The target was a DUF721 domain-containing protein from an uncultured bacterium.

Target sequence: MNFNLNLKKFSQNSEIIISSLIFSKLKNFLTLKNKPELFPYISSIKNNNWIVFIKTSKPIVNTELKLFYEEIVELIKEAFATFWIEYKEVKVMFK

Starting nanobody, numbered sequentially along the chain: DVQLVESGGGLVQPGGSLRLSCAASESIFKNNLMAWYRQGPGEQRELVAVILPDGQPFYADSVKGRFTISRDNAKNMVYLLMSNLRPEDTAVYYCNRLAGTPWGQGTQVTVSS

Backbone model:
Amino acid sequence: MNFNLNLKKFSQNSEIIISSLIFSKLKNFLTLKNKPELFPYISSIKNNNWIVFIKTSKPIVNTELKLFYEEIVELIKEAFATFWIEYKEVKVMFK
Amino acid sequence: DVQLVESGGGLVQPGGSLRLSCAASESIFKNNLMAWYRQGPGEQRELVAVILPDGQPFYADSVKGRFTISRDNAKNMVYLLMSNLRPEDTAVYYCNRLAGTPWGQGTQVTVSS
């Protein structure tokens, strides 16, 4: 059954819902990779024109997350696909 | 294995209220955005409300102000309180993690005089 993507019907909150879905997917991913200890240091995830900014409270966590760059890009693509969002190229920036 | 059970539907008059419940397995519920969907006769399943793991709710414009989504993380439960019901709210209501499978059987809500 087609998922009915009606984020337009949710007015101004689509970015929060998308960012929260990415956050949830990342937490589940890190648990799967036996790295759940990294998750508490991720302070925000923001999407701006297909550039996803992942902010952490420790530079070493940025370094650890970069080892999973391509997998993190893929889970972000899955989040966009959930809402039938068209995108050109997804890039991730760790801050 | 039964992973989602919706309940609390029924027949109600316009202007009435119902409270739907959803029991979810931990694998579906834990750390996930949870949502209520509905499917009216001959229609596609549509997203009605979303609730974040921290409890922050979001609503489709058509139900905002009338429906309230909530969750109990200790019990892996999601709820939908529906107020001021209208005939157009008639549908089978489904609970799931956002963008998830599989689906439960749903619970029928019928709003009719």

All structures and binding effects described here were computed rather than measured.

Round 1 applied N32K+L98M to the starting nanobody, the first template. In CDR1, Asn32 had hydrogen-bonded to the target's Ser24 and Asn28, while Leu98 in CDR3 had rested against target Phe83. The variant was predicted to bind far more weakly and was dropped. It could not be placed reliably on the target, so the loss of those hydrogen bonds was only a possible cause.

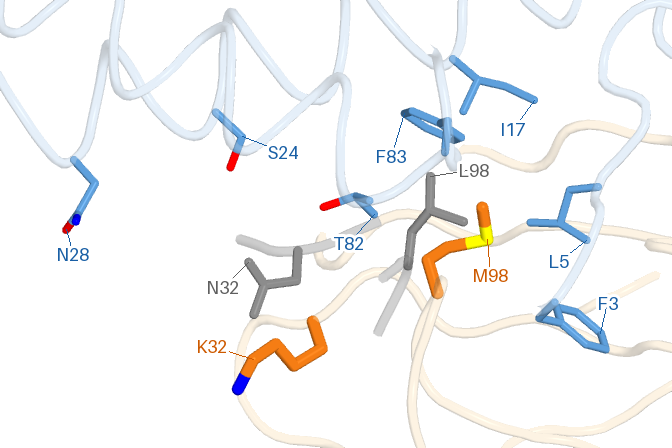
N32K+L98M near target Ser24, Asn28 and Phe83, with old side chains gray, new ones orange and target residues blue. In every panel, a dashed line is a polar contact in that particular model; the text follows the consensus of the predictions, so the two can differ.

Round 2 tried P53M in CDR2, where proline had made no steady contact. Predicted binding became tighter, and the variant became the template. Met53 lay against target Ser24, suggesting that the longer, flexible side chain reached helix surface that proline had left uncovered. This apparently outweighed lost packing between the binder's Asp61 and target Lys9.

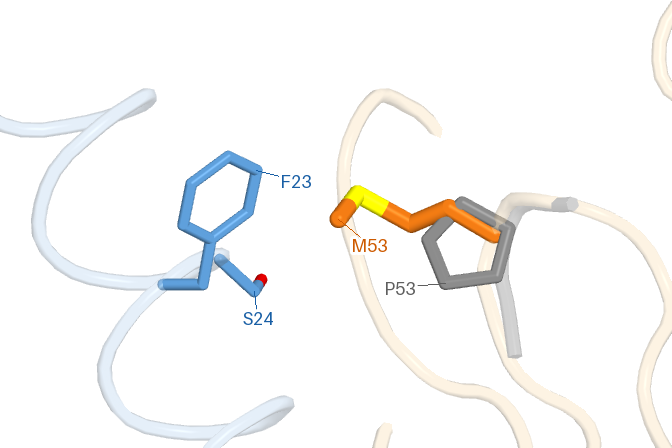
P53M with target Phe23 and Ser24.

Round 3, N31R+N32T, changed neighbors in CDR1. Asn31 had made a backbone hydrogen bond to target Ser24 and had both touched and hydrogen-bonded to target Lys27, while Asn32 had bonded to target Ser24 and Asn28. The pair was predicted to bind much more weakly, and the template stayed. No dependable structure emerged, though arginine may have been repelled by the positively charged lysine.

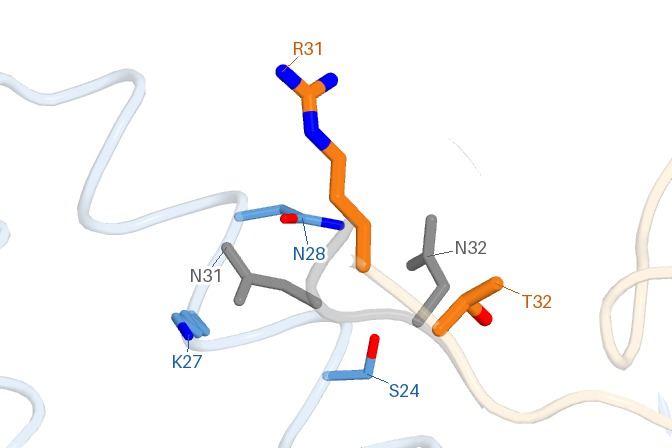
N31R+N32T with target Ser24, Lys27 and Asn28.

Round 4 made N31D alone, replacing the same partner of target Ser24 and Lys27. Predicted binding hardly changed, so Asn31 was retained. Aspartate preserved the backbone bond and the packing, and formed a salt bridge with Lys27. The cost of stripping water from a charged group may have offset that attraction.

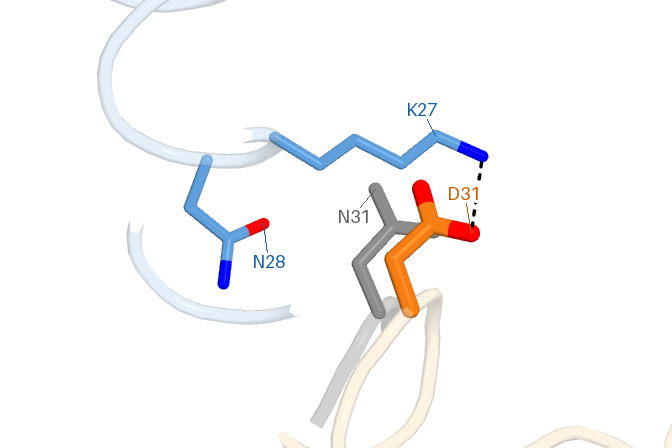
N31D beside target Lys27 and Asn28.

Round 5 combined N32L+F58L+Y59W. Asn32 had supplied its two hydrogen bonds; in CDR2, Phe58 had covered target Phe10, Asn13, Ile16 and Ile17, and Tyr59 had grazed target Lys9 and Phe10. Far weaker binding was predicted, and none was kept. The binding arrangement was uncertain and the blame could not be divided, although a leucine side chain cannot hydrogen-bond as asparagine does.

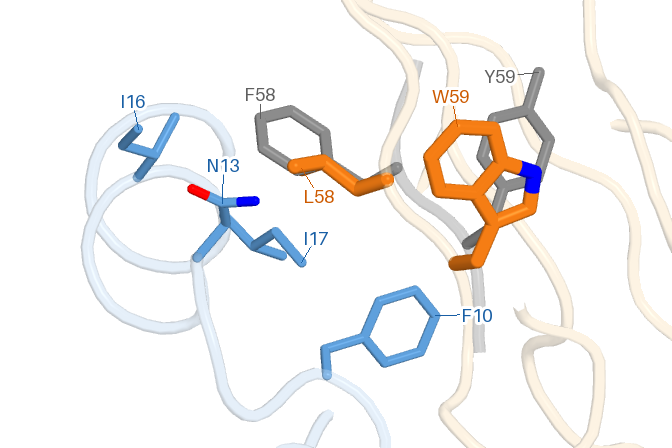
F58L+Y59W with target Phe10, Asn13, Ile16 and Ile17.

Round 6 introduced L52Y+Y59F in CDR2. Leu52 had leaned on target Ser20, and Tyr59 had only skimmed target Lys9 and Phe10. This variant was predicted to bind far more weakly and was set aside. It gave no trustworthy complex, but a tyrosine ring might have been too bulky so near the helix.

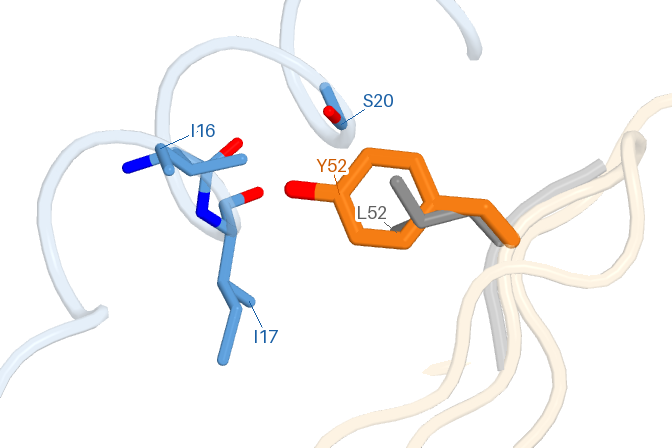
L52Y laid onto the template's pose, with target Ile16, Ile17 and Ser20.

Round 7 tested L33Y+Y59M+L98F. Leu33 in CDR1 had sat against target Ser20 and Leu21, Tyr59 at the interface edge, and Leu98 against target Phe83. Predicted binding weakened sharply, leaving the template in place. New contacts could not be assigned with confidence; putting rings in place of two packed leucines plausibly crowded the interface.

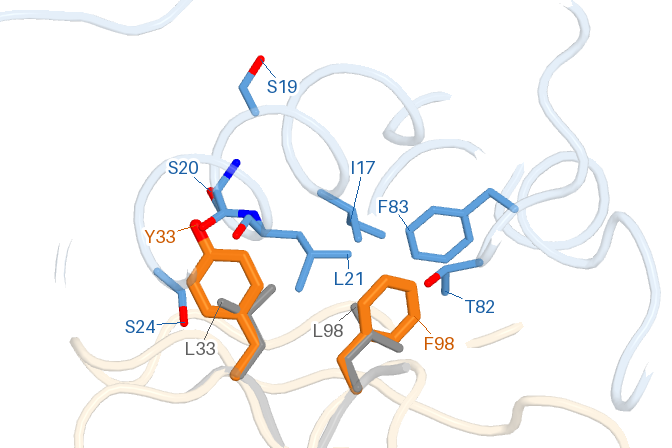
L33Y+L98F laid onto the template's pose, near target Ser20, Leu21 and Phe83.

Round 8 brought F58I+Y59A+L98I. Phe58 had spanned target Phe10, Asn13, Ile16 and Ile17, Tyr59 had brushed target Lys9 and Phe10, and Leu98 had met target Phe83. The variant was predicted to bind more tightly, and all three mutations joined Met53 in the template. Ile58 gave up Ile16, Ala59 just reached Phe10, and Ile98 contacted target Leu21 as well as Phe83. The binder's Asp61 also settled against Lys9 and Phe10. Isoleucine's branching may have suited the hydrophobic patch at position 98, or the small alanine may have let the nearby chain draw closer, but neither was tested alone.

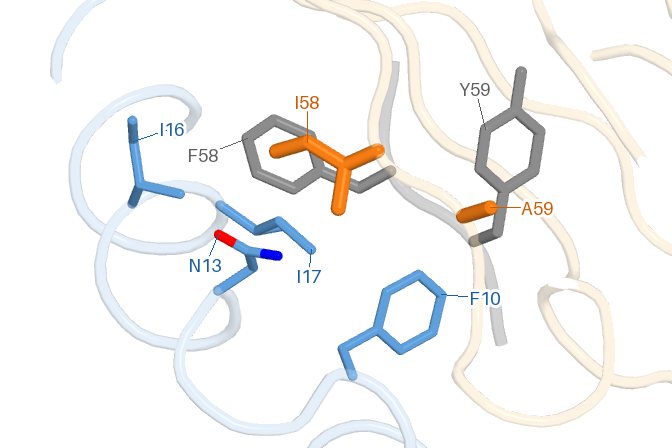
F58I+Y59A with target Phe10, Asn13, Ile16 and Ile17.

Round 9 made V50Y in CDR2, where valine had touched target Phe10. The mutant was predicted to bind more weakly, so valine stayed. Tyr50 kept Phe10 and reached target Ile17, but the binder's Leu52, Ile58 and Ile98 lost their packing with target Ser20, Ile17 and Phe83, respectively. The large ring probably wedged the surfaces apart.

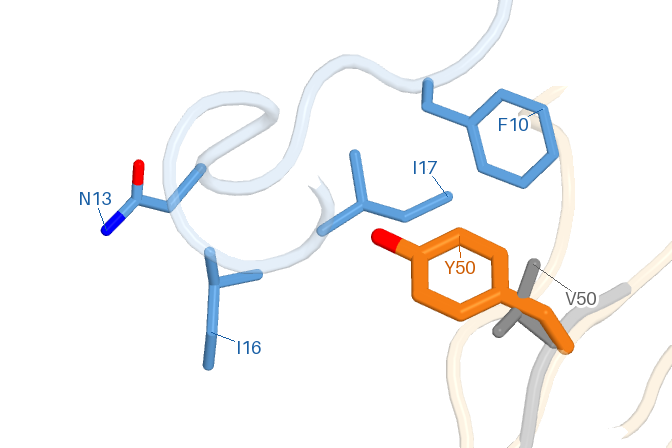
V50Y among target Phe10, Asn13, Ile16 and Ile17.

Round 10 tried K30R in CDR1, where lysine had only grazed target Asn28. Binding was predicted to be about as tight as before, and the mutation was not adopted. Arginine remained equally peripheral, and the binder's Asp61 lost its packing with target Phe10. Exchanging positive residues at the rim evidently mattered little.

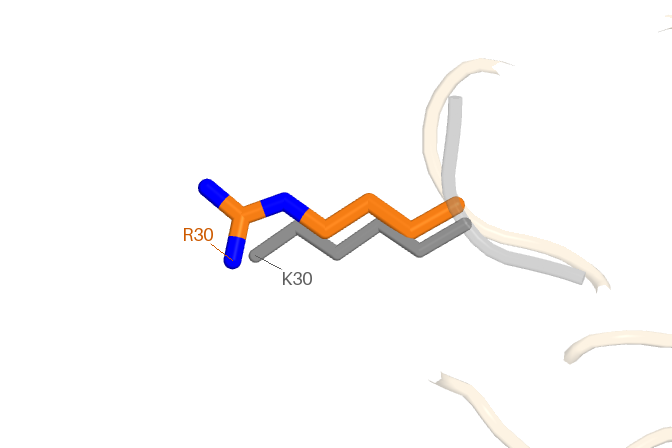
K30R, with no target residue close enough to be drawn.

Round 11 combined L33M+Q56R+A59L. Leu33 had contacted target Ser20 and Leu21, while Gln56 and Ala59 in CDR2 had lightly brushed target Ile16 and Phe10, respectively. The combination was predicted to bind far more weakly and was discarded. Met33 added target Ile17, Arg56 had no lasting contact, Leu59 stayed marginal, and the binder's Ile58 gained Ile16. These contacts did not explain the loss.

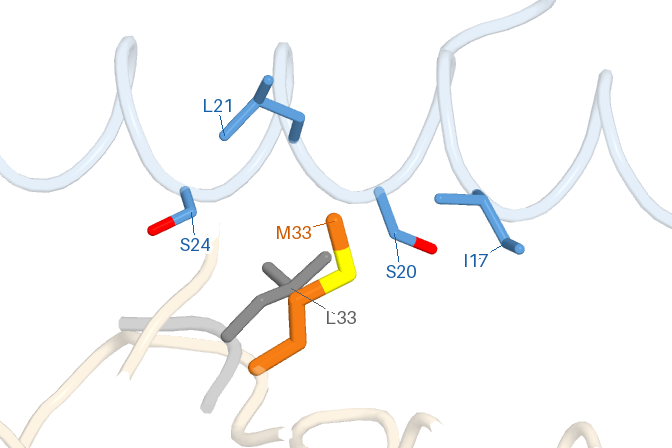
L33M with target Ile17, Ser20, Leu21 and Ser24.

Round 12 was the reversion I58F, at a residue touching target Phe10, Asn13 and Ile17. Predicted binding was essentially unchanged, and Ile58 remained. Phenylalanine recovered target Ile16 without benefit. Either hydrophobic residue seemed adequate, which pointed to Y59A, L98I or both as the source of the gain in round 8.

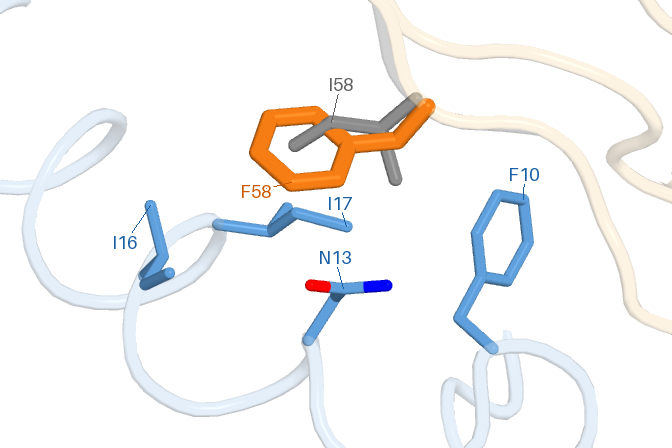
I58F with target Phe10, Asn13, Ile16 and Ile17.

Round 13 isolated L33M, at the leucine lying against target Ser20 and Leu21. Weaker binding was predicted, and leucine was kept. Methionine touched the same residues, while the binder's Asp61 lost its packing with target Phe10. Leucine's compact, branched shape probably fitted better. The loss was smaller than in round 11, suggesting that the accompanying mutations had contributed there.

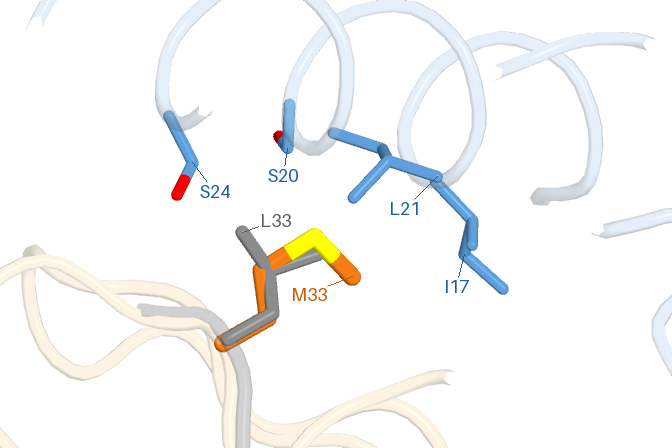
L33M beside target Ile17, Ser20, Leu21 and Ser24.

Round 14 paired N32S+L52F. In this template, Asn32 had bonded to target Ser24 and Asn28, and Leu52 had touched target Ile16 and Ser20. The pair was predicted to bind more weakly and was not carried forward. Phe52 added target Ile17, but Ser32 lost both hydrogen bonds and scarcely reached Ser24. Serine was likely too short, though the ring could also have been costly.

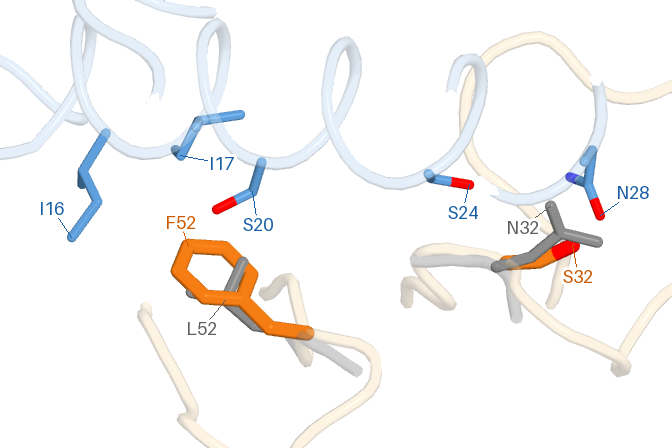
N32S+L52F with target Ile16, Ile17, Ser20, Ser24 and Asn28.

Round 15 tested N32D+L33G+I58F. Asn32 had engaged target Ser24 and Asn28, Leu33 target Ser20 and Leu21, and Ile58 target Phe10, Asn13 and Ile17. The prediction was for much weaker binding, so the template stood. No reliable placement was found. Since I58F alone had been neutral, suspicion fell on CDR1, where aspartate removed a hydrogen-bond donor and glycine removed a whole packing side chain.

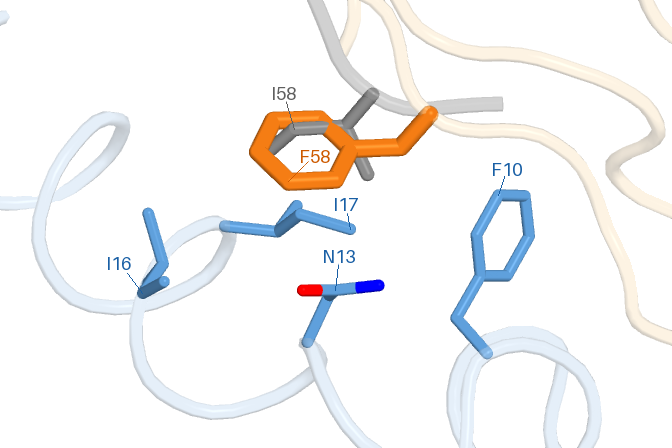
I58F beside target Phe10, Asn13, Ile16 and Ile17.

Round 16 introduced Q56R+A99G. Gln56 had skimmed target Ile16, and Ala99 in CDR3 had rested on target Thr82. This variant was predicted to bind more tightly and became the template. Arg56 still only skimmed Ile16, and Gly99 made little contact with Thr82, so the contacts offered no explanation. Glycine might have relaxed the loop, but neither mutation could be credited separately.

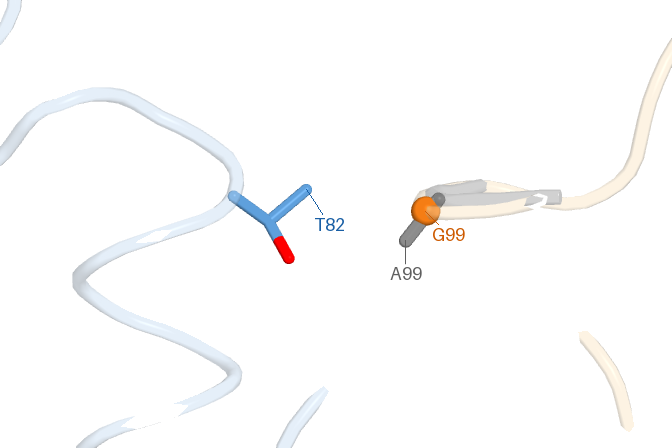
A99G with target Thr82.

Round 17 made K30L+N32L. Lys30 had grazed target Asn28, which was by then the only hydrogen-bond partner of the binder's Asn32. Predicted binding weakened, and both mutations were rejected. Leu30 made no steady contact, and Leu32 merely brushed target Ser24 and Asn28. Nonpolar side chains seemed poorly matched to this polar stretch of helix.

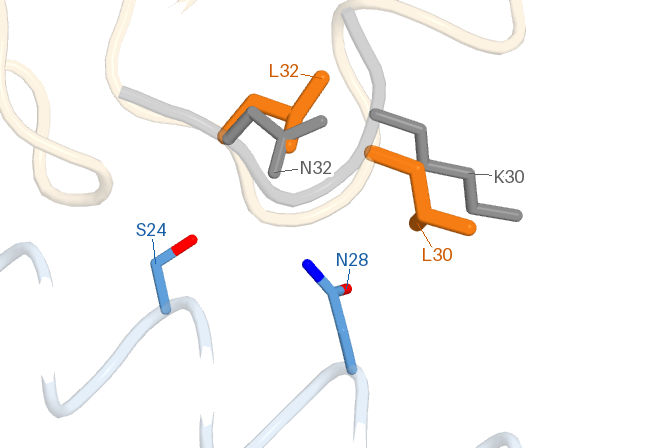
K30L+N32L with target Ser24 and Asn28.

The best design came from round 16. It carried P53M+Q56R+F58I+Y59A+L98I+A99G and was predicted to bind far more tightly than the starting nanobody, with a confidently modelled interface.

Final sequence: DVQLVESGGGLVQPGGSLRLSCAASESIFKNNLMAWYRQGPGEQRELVAVILMDGRPIAADSVKGRFTISRDNAKNMVYLLMSNLRPEDTAVYYCNRIGGTPWGQGTQVTVSS

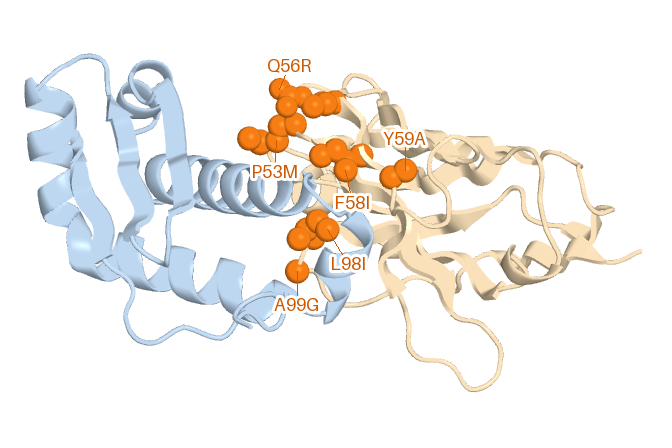
The whole final complex, with the target pale blue, the binder pale orange and side chains that differ from the start as orange spheres.

Overall, the predictions favored a binder that met this target's helices with moderately sized hydrophobic side chains. The binder's Leu47, Val50, Ile58 and Ala60 surrounded target Phe10, with phenylalanine serving equally well at 58. Leu33 and Leu52 met target Ser20, Ile98 bridged target Leu21 and Phe83, and Met53, the only mutation to help on its own, reached target Phe23 and Ser24.

Polar contacts flanked that core. At one end, the framework's Glu46 formed a salt bridge with target Lys9, and Asp61 hydrogen-bonded to that lysine's backbone and to target Ser11; neither was varied. At the other, binder position 31 accepted asparagine or aspartate opposite target Lys27, and Asn32 bonded to target Asn28.

The predictions argued against tyrosine at 50 and methionine at 33. Every variant that replaced Asn32, or put an aromatic ring at 33, 52 or 98, also fared worse, although always alongside other mutations. Preserving the polar partners and matching side-chain shape appeared to matter more than adding contacts.